The binder covered a largely helical surface of maize Ycf3, a photosystem I assembly protein. A hydrophobic stretch near the target's N-terminus lay beside a group of tyrosines and an acidic patch, and the 66-residue minibinder rested two helices across them.

Target sequence: MPRSRINGNFIDKTFSIVANILLQIIPTTSGEKRAFTYYRDGMLAQSEGNYAEALQNYYEAMRLEIDPYDRSYILYNIGLIHTSNGEHTKALEYYFRALERNPFLPQAFNNMAVICHYRGEQAILQGDSEIAEAWFDQAAEYWKQAIALTPGNYIEAQNWLKITKRFEFE

Starting binder sequence: SEEKVKATAALNLLDEIFSDFVDSIRSSDLSDRDKSELIEFLGFFRDPVEHRLRRYLRRLDEEERQ

Predicted complex (target, then binder):
């Protein structure tokens, strides 16, 4: 069996090729085709670490895309780029905007929780235990939402909730 | 309609490709945690394509009712 040979870049490229082929089979409006093309190109640039190019493509996709569900995926990916750049306030804003349009994105809840957890850890290092507890409570709320949407995932978050006694009882 | 048959066939093909990848992941020597995370990652790429195809099918259904 192959081990650790499956990686995100291979999956990204394979699904991009498949998505192109499938969308060529059916007619779409020029606006829908352009919106998806920008979204796809943004994802490819992001997978290569070309964040400036990715953002330019995602902004163009947002200008053209009107469907709230499809917009939520664009907004989420913009949030990922801001997370990667350490721009946590902006990342949280984009994840929240994605969830406003599509509340069924466990990935967005998880990434918001990771940011909150990081801020809690930083508050511990600064000796601010009350601030740390507030951030950890917020992280717990977001992780509970991600787990509720996808109960088989987020095992590390589930373990953290148990160890810190933050999972709900009843 | 011919367009509806094509879009349905595209959805079926997408599902088959996704299922084949999932089967490959599940039969791998990856940990259960890595398998679950990779399957979620695959779903993240499948879902927007599936949504666009289903939105197109809804438009075709609406046109047939006119």
């Amino acid at each position: 069996m192959p081990r650790s040979r499956i990686n995100g870049n291979f999956i990204d490229k394979t699904f991009s090729i498949v998505a192109n082929i499938l969308l060529q089979i059916i007619p779409t409006t020029s606006g829908e085709k352009r919106a998806f093309t920008y979204y796809r190109d943004g994802m490819l640039a992001q997978s290569e670490g070309n964040y400036a190019e990715a953002l330019q493509n995602y902004y163009e996709a947002m200008r053209l895309e009107i469907d709230p569900y499809d917009r939520s995926y664009i907004l989420y990916n913009i949030g990922l780029i801001h997370t990667s750049n350490g721009e946590h306030t902006k990342a949280l804003e984009y994840y929240f905007r994605a969830l406003e349009r599509n509340p069924f994105l466990p990935q967005a809840f998880n990434n918001m929780a990771v940011i909150c957890h990081y801020r809690g850890e930083q508050a511990i290092l600064q000796g601010d235990s009350e601030i740390a507890e507030a951030w950890f409570d917020q992280a717990a709320e977001y992780w509970k939402q991600a787990i509720a949407l996808t109960p088989g995932n987020y095992i590390e978050a589930q373990n953290w909730l148990k160890i810190t006694k933050r999972f709900e009882f009843e | 309609s011919e367009e509806k048959v094509k879009a349905t066939a595209a959805l079926n093909l997408l599902d088959e490709i996704f299922s084949d990848f999932v089967d490959s992941i599940r039969s791998s020597d990856l940990s259960d945690r890595d398998k679950s995370e990779l399957i979620e990652f695959l779903g993240f790429f499948r879902d927007p394509v599936e949504h666009r195809l289903r939105r197109y099918l809804r438009r075709l259904d609406e046109e047939e009712r006119q």

All structures were computed, and each effect reflects a model's assessment of the interface rather than a measurement. Mutations were made in the binder, always on the running best, and were carried forward only where stated.

## Round 1

Ser27Pro, Ser28Ile and Phe45Arg probably decreased predicted affinity relative to the start. Arg45 paired with target Asp12 and hydrogen-bonded to Asn77, but lost the phenylalanine's packing against Met43. Ile28 reached target Ile6, while position 27 remained unengaged. The new polar bonds may not have repaid the cost of burying a charge.

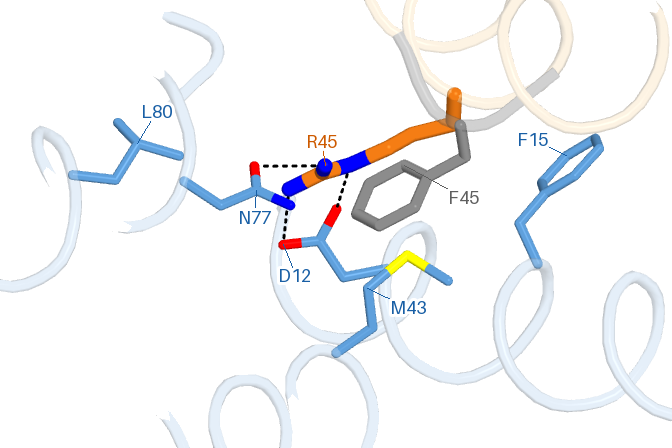
Phe45Arg near target Asp12, Phe15, Met43 and Asn77, with the old side chain gray, the new one orange and target residues blue. Only one of the repeated predictions is pictured each time, with dashes for its possible hydrogen bonds; the discussion ignores those that don't recur across predictions.

## Round 2

Ser24Glu, Phe44Asn and Arg52Lys came out far ahead in the prediction and were carried forward. Phe44 had lain against target Tyr73, Tyr76 and Asn77; Asn44 kept Tyr73 and hydrogen-bonded to Gln107 and, through backbone, Tyr39. Lys52 preserved salt bridges to target Glu65 and Asp70 while exchanging Phe36 for Leu22, and Glu24 newly met target Phe10. The binder also shifted, releasing target Asn153 and Glu156. No single mutation could be credited.

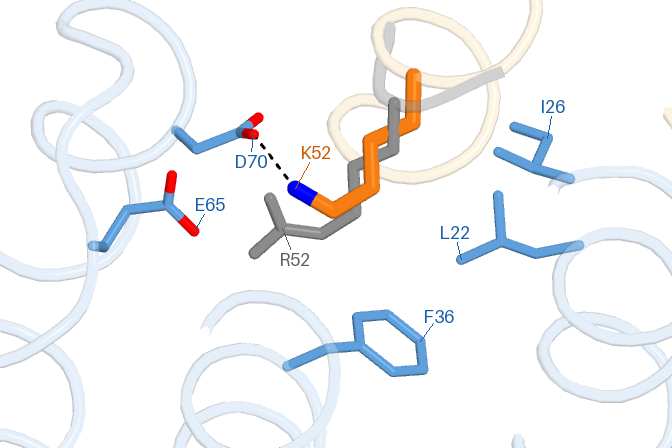
Arg52Lys with target Leu22, Phe36, Glu65 and Asp70.

## Round 3

With Asp34Phe, His51Lys and Tyr56Leu, computed binding went down sharply. The binder moved, and Phe34 found target Asn7, Phe10 and Ile11. However, Lys51 lacked the histidine's hydrogen bond to target Asp67, and Leu56 retained target Pro27 but neither Ile25 nor Ile26. These losses plausibly outweighed the added packing.

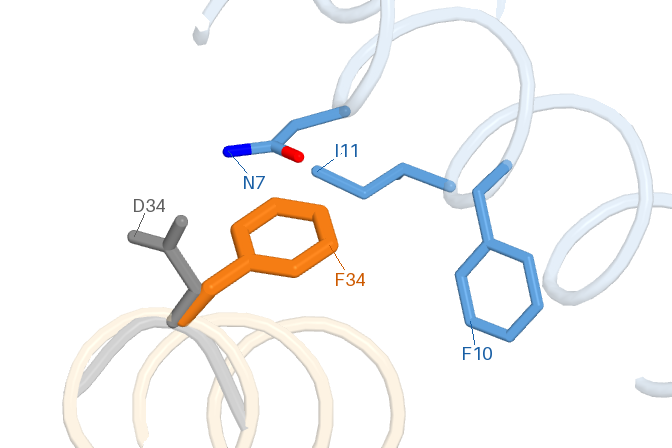
Asp34Phe with target Asn7, Phe10 and Ile11, the old binder overlaid on the new pose.

## Round 4

Lys6Leu, Asp34Val and Lys52His left predicted affinity about the same. His52 gave up the salt bridges to target Glu65 and Asp70, settling against Thr28, Glu32 and Phe36 in a shifted pose. Leu6 reached target Pro27, and position 34 stayed marginal. Fresh packing may have offset the lost charge pairs.

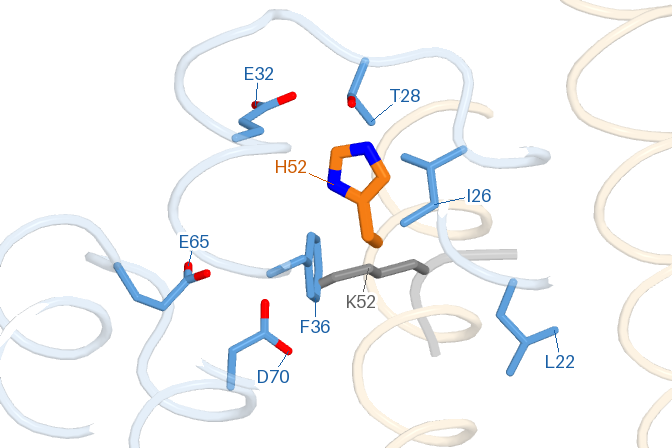
Lys52His with target Thr28, Glu32, Phe36, Glu65 and Asp70.

## Round 5

Glu37Tyr, Lys52Met and Tyr56Asp came out behind in the prediction. As the binder repositioned, residue 37 moved from target Pro2 to Arg3 and Ile11. Met52 traded salt bridges for packing against target Ile26 and Phe36. Asp56 lost the tyrosine's hold on target Ile25, Ile26 and Pro27, a nonpolar patch presumably ill suited to a carboxylate.

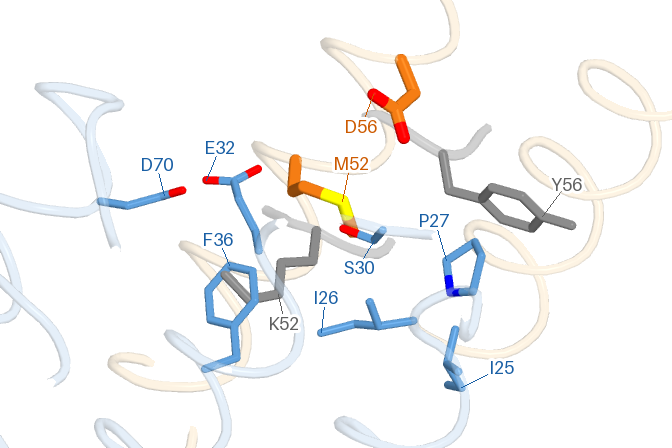
Lys52Met and Tyr56Asp with target Ile25, Ile26, Pro27, Phe36 and Asp70.

## Round 6

Lys6Arg slightly increased predicted affinity and joined the running best. Both side chains only grazed target Ile25, so the contacts did not explain the gain.

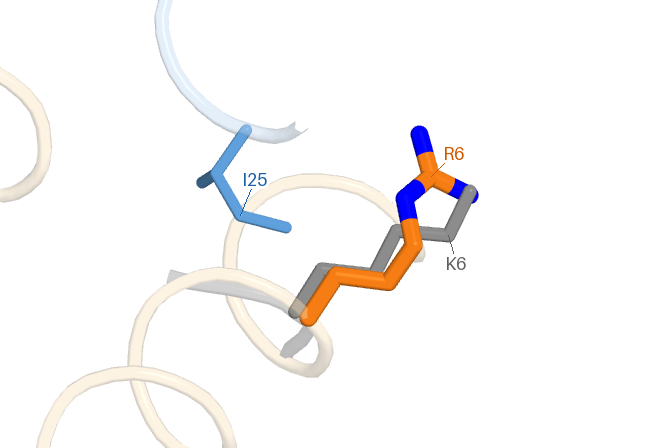
Lys6Arg beside target Ile25.

## Round 7

Lys52Asn alone sent computed binding far down. Asn52 touched target Phe36 and hydrogen-bonded to Asp70, but both salt bridges and the Leu22 contact disappeared, and the pose changed. A short, neutral amide apparently supplied neither lysine's charge pairing nor the broader packing seen with histidine.

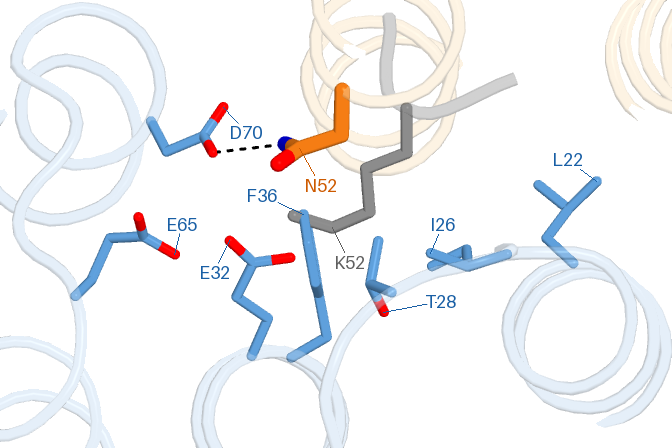
Lys52Asn with target Leu22, Phe36, Glu65 and Asp70.

## Round 8

Asp34Glu, Val49Ser and Leu57Ile finished roughly level with the running best in the prediction. Ser49 only brushed target Val18, Leu22 and Phe36, where valine had packed, while positions 34 and 57 made little or no contact. Gains elsewhere, including binder Glu24 against target Ile6, may have compensated.

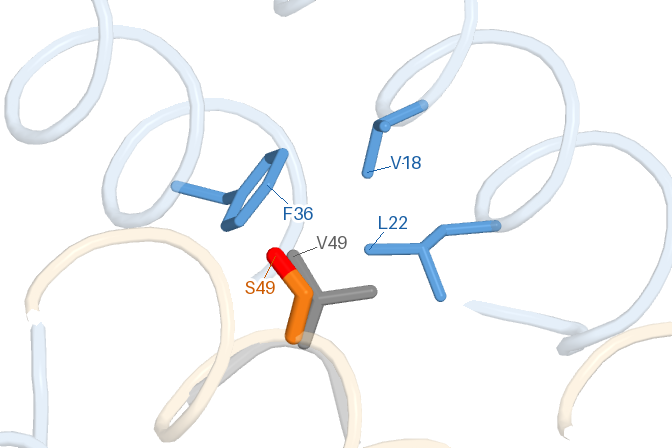
Val49Ser with target Val18, Leu22 and Phe36.

## Round 9

After Asn44Met, Pro48Met and Tyr56Ile, predicted affinity decreased greatly. Met44 still lay against target Tyr73 and Tyr76, but the hydrogen bonds to Tyr39 and Gln107 were gone. Met48 extended proline's contacts to target Asp70 and Ile74, while Ile56 held only target Pro27. Added hydrophobic contact seemingly could not replace the polar bonds and aromatic coverage.

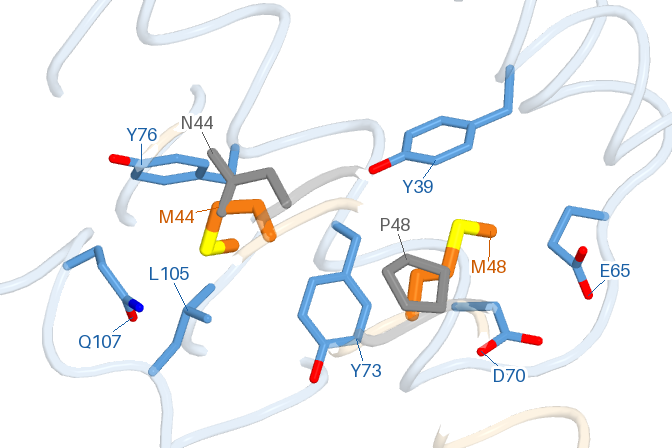
Asn44Met and Pro48Met with target Tyr39, Asp70, Tyr73, Tyr76 and Gln107.

## Round 10

Leu42Phe left computed binding essentially unchanged. The ring kept target Phe15 and added Ile11 and Thr14, but binder Phe21 lost its own contact with that threonine, suggesting that packing was mostly redistributed.

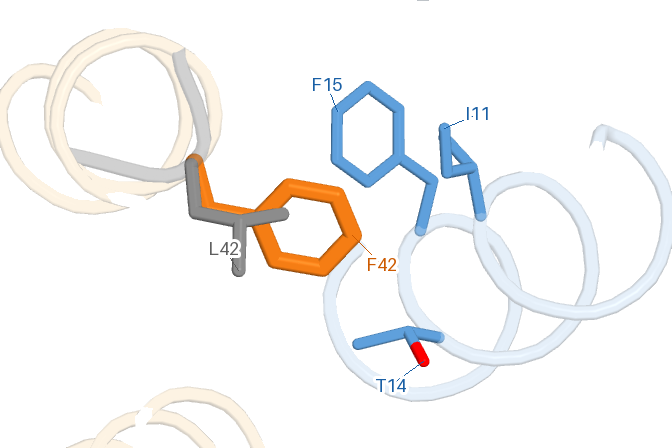
Leu42Phe with target Ile11, Thr14 and Phe15.

## Round 11

Ile17Phe made no appreciable difference to predicted affinity. Isoleucine had skimmed target Thr14, Ile17, Val18 and Ile21, whereas phenylalanine rested on Thr14. Binder Leu13 and Leu14 lost contacts along the same target helix, perhaps cancelling any benefit.

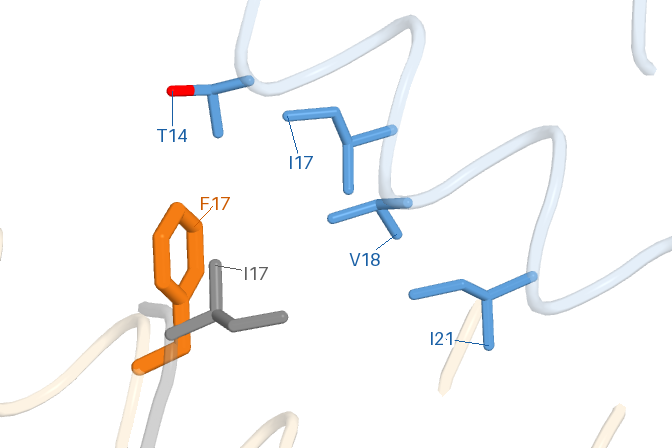
Ile17Phe with target Thr14, Ile17, Val18 and Ile21.

## Round 12

Ile25Tyr, Asp29Glu and His51Trp put the design behind in the prediction. Trp51 reproduced histidine's contacts with target Asp67 and Tyr69, and Tyr25 gained packing against target Ile11. Position 29 exchanged a salt bridge with target Arg5 for a hydrogen bond to the Met1 backbone. That exchange, or the accompanying shift of the binder, may have been responsible.

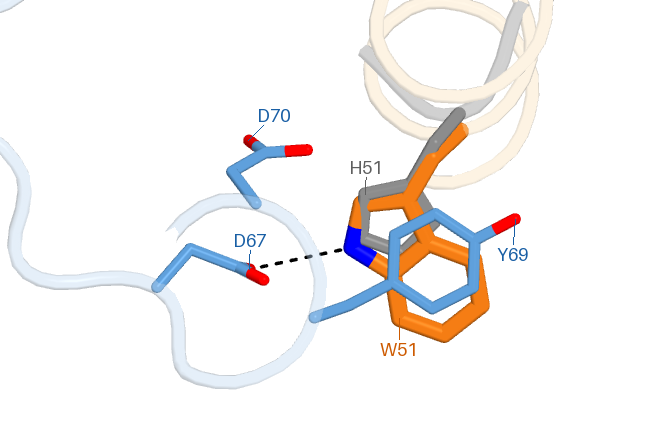
His51Trp with target Asp67, Tyr69 and Asp70.

## Round 13

With Glu40Ile, Phe41Val and Asp47Met, computed binding went down steeply. Phe41 had covered target Phe15, Met43, Gln46 and Ser47, whereas valine scarcely reached the surface. Ile40 lost target Tyr76 and Gln107, and Met47 stayed against target Tyr73 without the hydrogen bond. Removing a large ring and neighbouring polar bonds together likely unsettled the binder, which shifted.

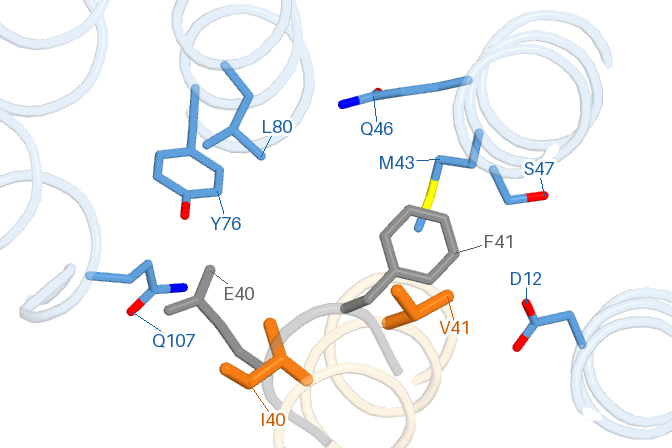
Phe41Val and Glu40Ile with target Met43, Gln46, Ser47, Tyr76 and Gln107.

## Round 14

Asp29Arg, Asp47Val and Val49Trp came out far behind in the prediction. Arg29 lost the salt bridge to target Arg5, and Val47 left target Tyr73 for Tyr69, forfeiting a hydrogen bond. Trp49 spread onto target Ala19, Tyr39, Arg40 and Met43, but its bulk may have forced the change in pose that came with it.

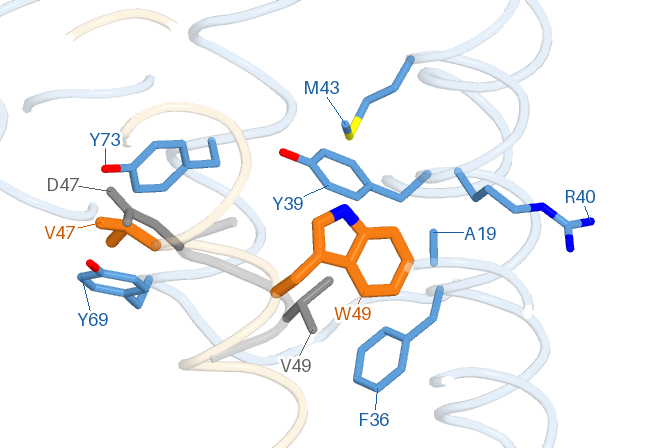
Val49Trp and Asp47Val with target Phe36, Tyr39, Met43, Tyr69 and Tyr73.

## Round 15

With Phe45Val, predicted affinity held about steady. Valine kept target Phe15 and Met43 and added Thr14, but relinquished Val18, Phe36, Tyr39 and Arg40. The contacts did not explain why so much packing was dispensable.

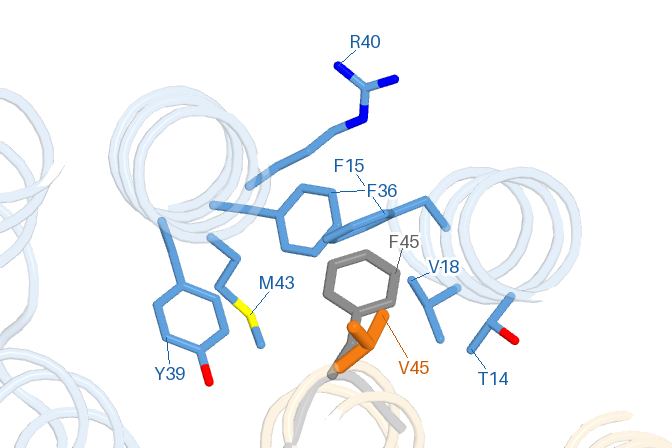
Phe45Val with target Thr14, Phe15, Phe36, Tyr39 and Met43.

## Round 16

Leu14Phe, Phe21Ala and Leu53Val nudged computed binding slightly up and were kept. Phe14 added target Leu22 to the existing contacts with Val18 and Ile21. Ala21 retained target Phe10 but lost Ile6 and Thr14, and Val53 retained target Ile26 but lost Leu22 and Ile25. Moving bulk along the first helix may have improved the fit, though no mutation was tested separately.

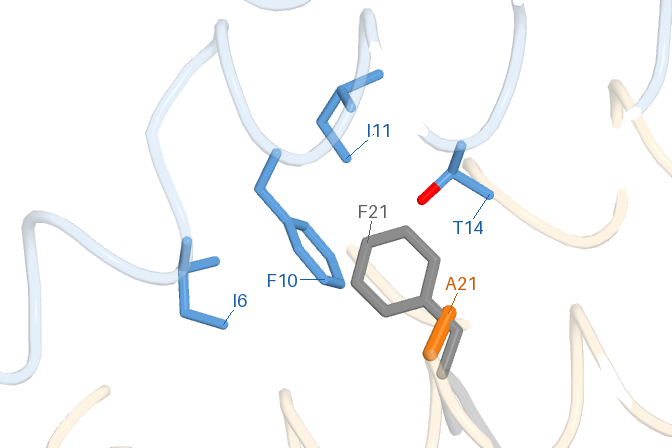
Phe21Ala with target Ile6, Phe10, Ile11 and Thr14.

## Final design and target preferences

The best design came from round 16 and stood far ahead of the start in the prediction, with a confidently modelled interface. It carried Lys6Arg, Leu14Phe, Phe21Ala, Ser24Glu, Phe44Asn, Arg52Lys and Leu53Val.

Final binder sequence: SEEKVRATAALNLFDEIFSDAVDEIRSSDLSDRDKSELIEFLGNFRDPVEHKVRRYLRRLDEEERQ

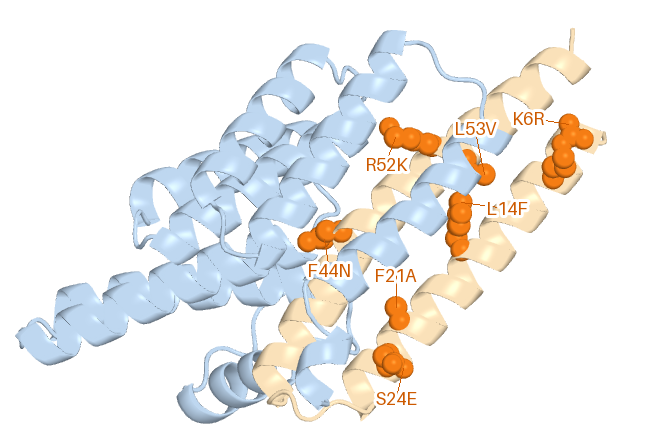
The final complex, with the target pale blue, the binder pale orange and side chains that differ from the start as orange spheres.

The predictions favored nonpolar side chains along the target's hydrophobic stretch: binder positions 13, 14 and 17 against target Val18, Ile21 and Leu22, and binder Phe41 against target Phe15 and Met43. Binder Tyr56 covered target Ile26 and Pro27, and every variant replacing it fell behind, although always with other mutations present. Position 45 accepted phenylalanine or valine, while larger residues at 17 and 42 brought no gain.

Against the tyrosines and acidic patch, the predictions favored hydrogen bonding from binder Glu40, Asn44, Asp47 and His51, together with Lys52 bridging target Glu65 and Asp70. The clearest substitution to avoid was asparagine at 52, though histidine was tolerated there in combination. With less certainty, the combined mutations argued against hydrophobic replacements at 40, 44 and 47, a small residue at 41, arginine at 45 and tryptophan at 49. Overall, the predictions favored matching the chemistry of each patch over simply adding bulk.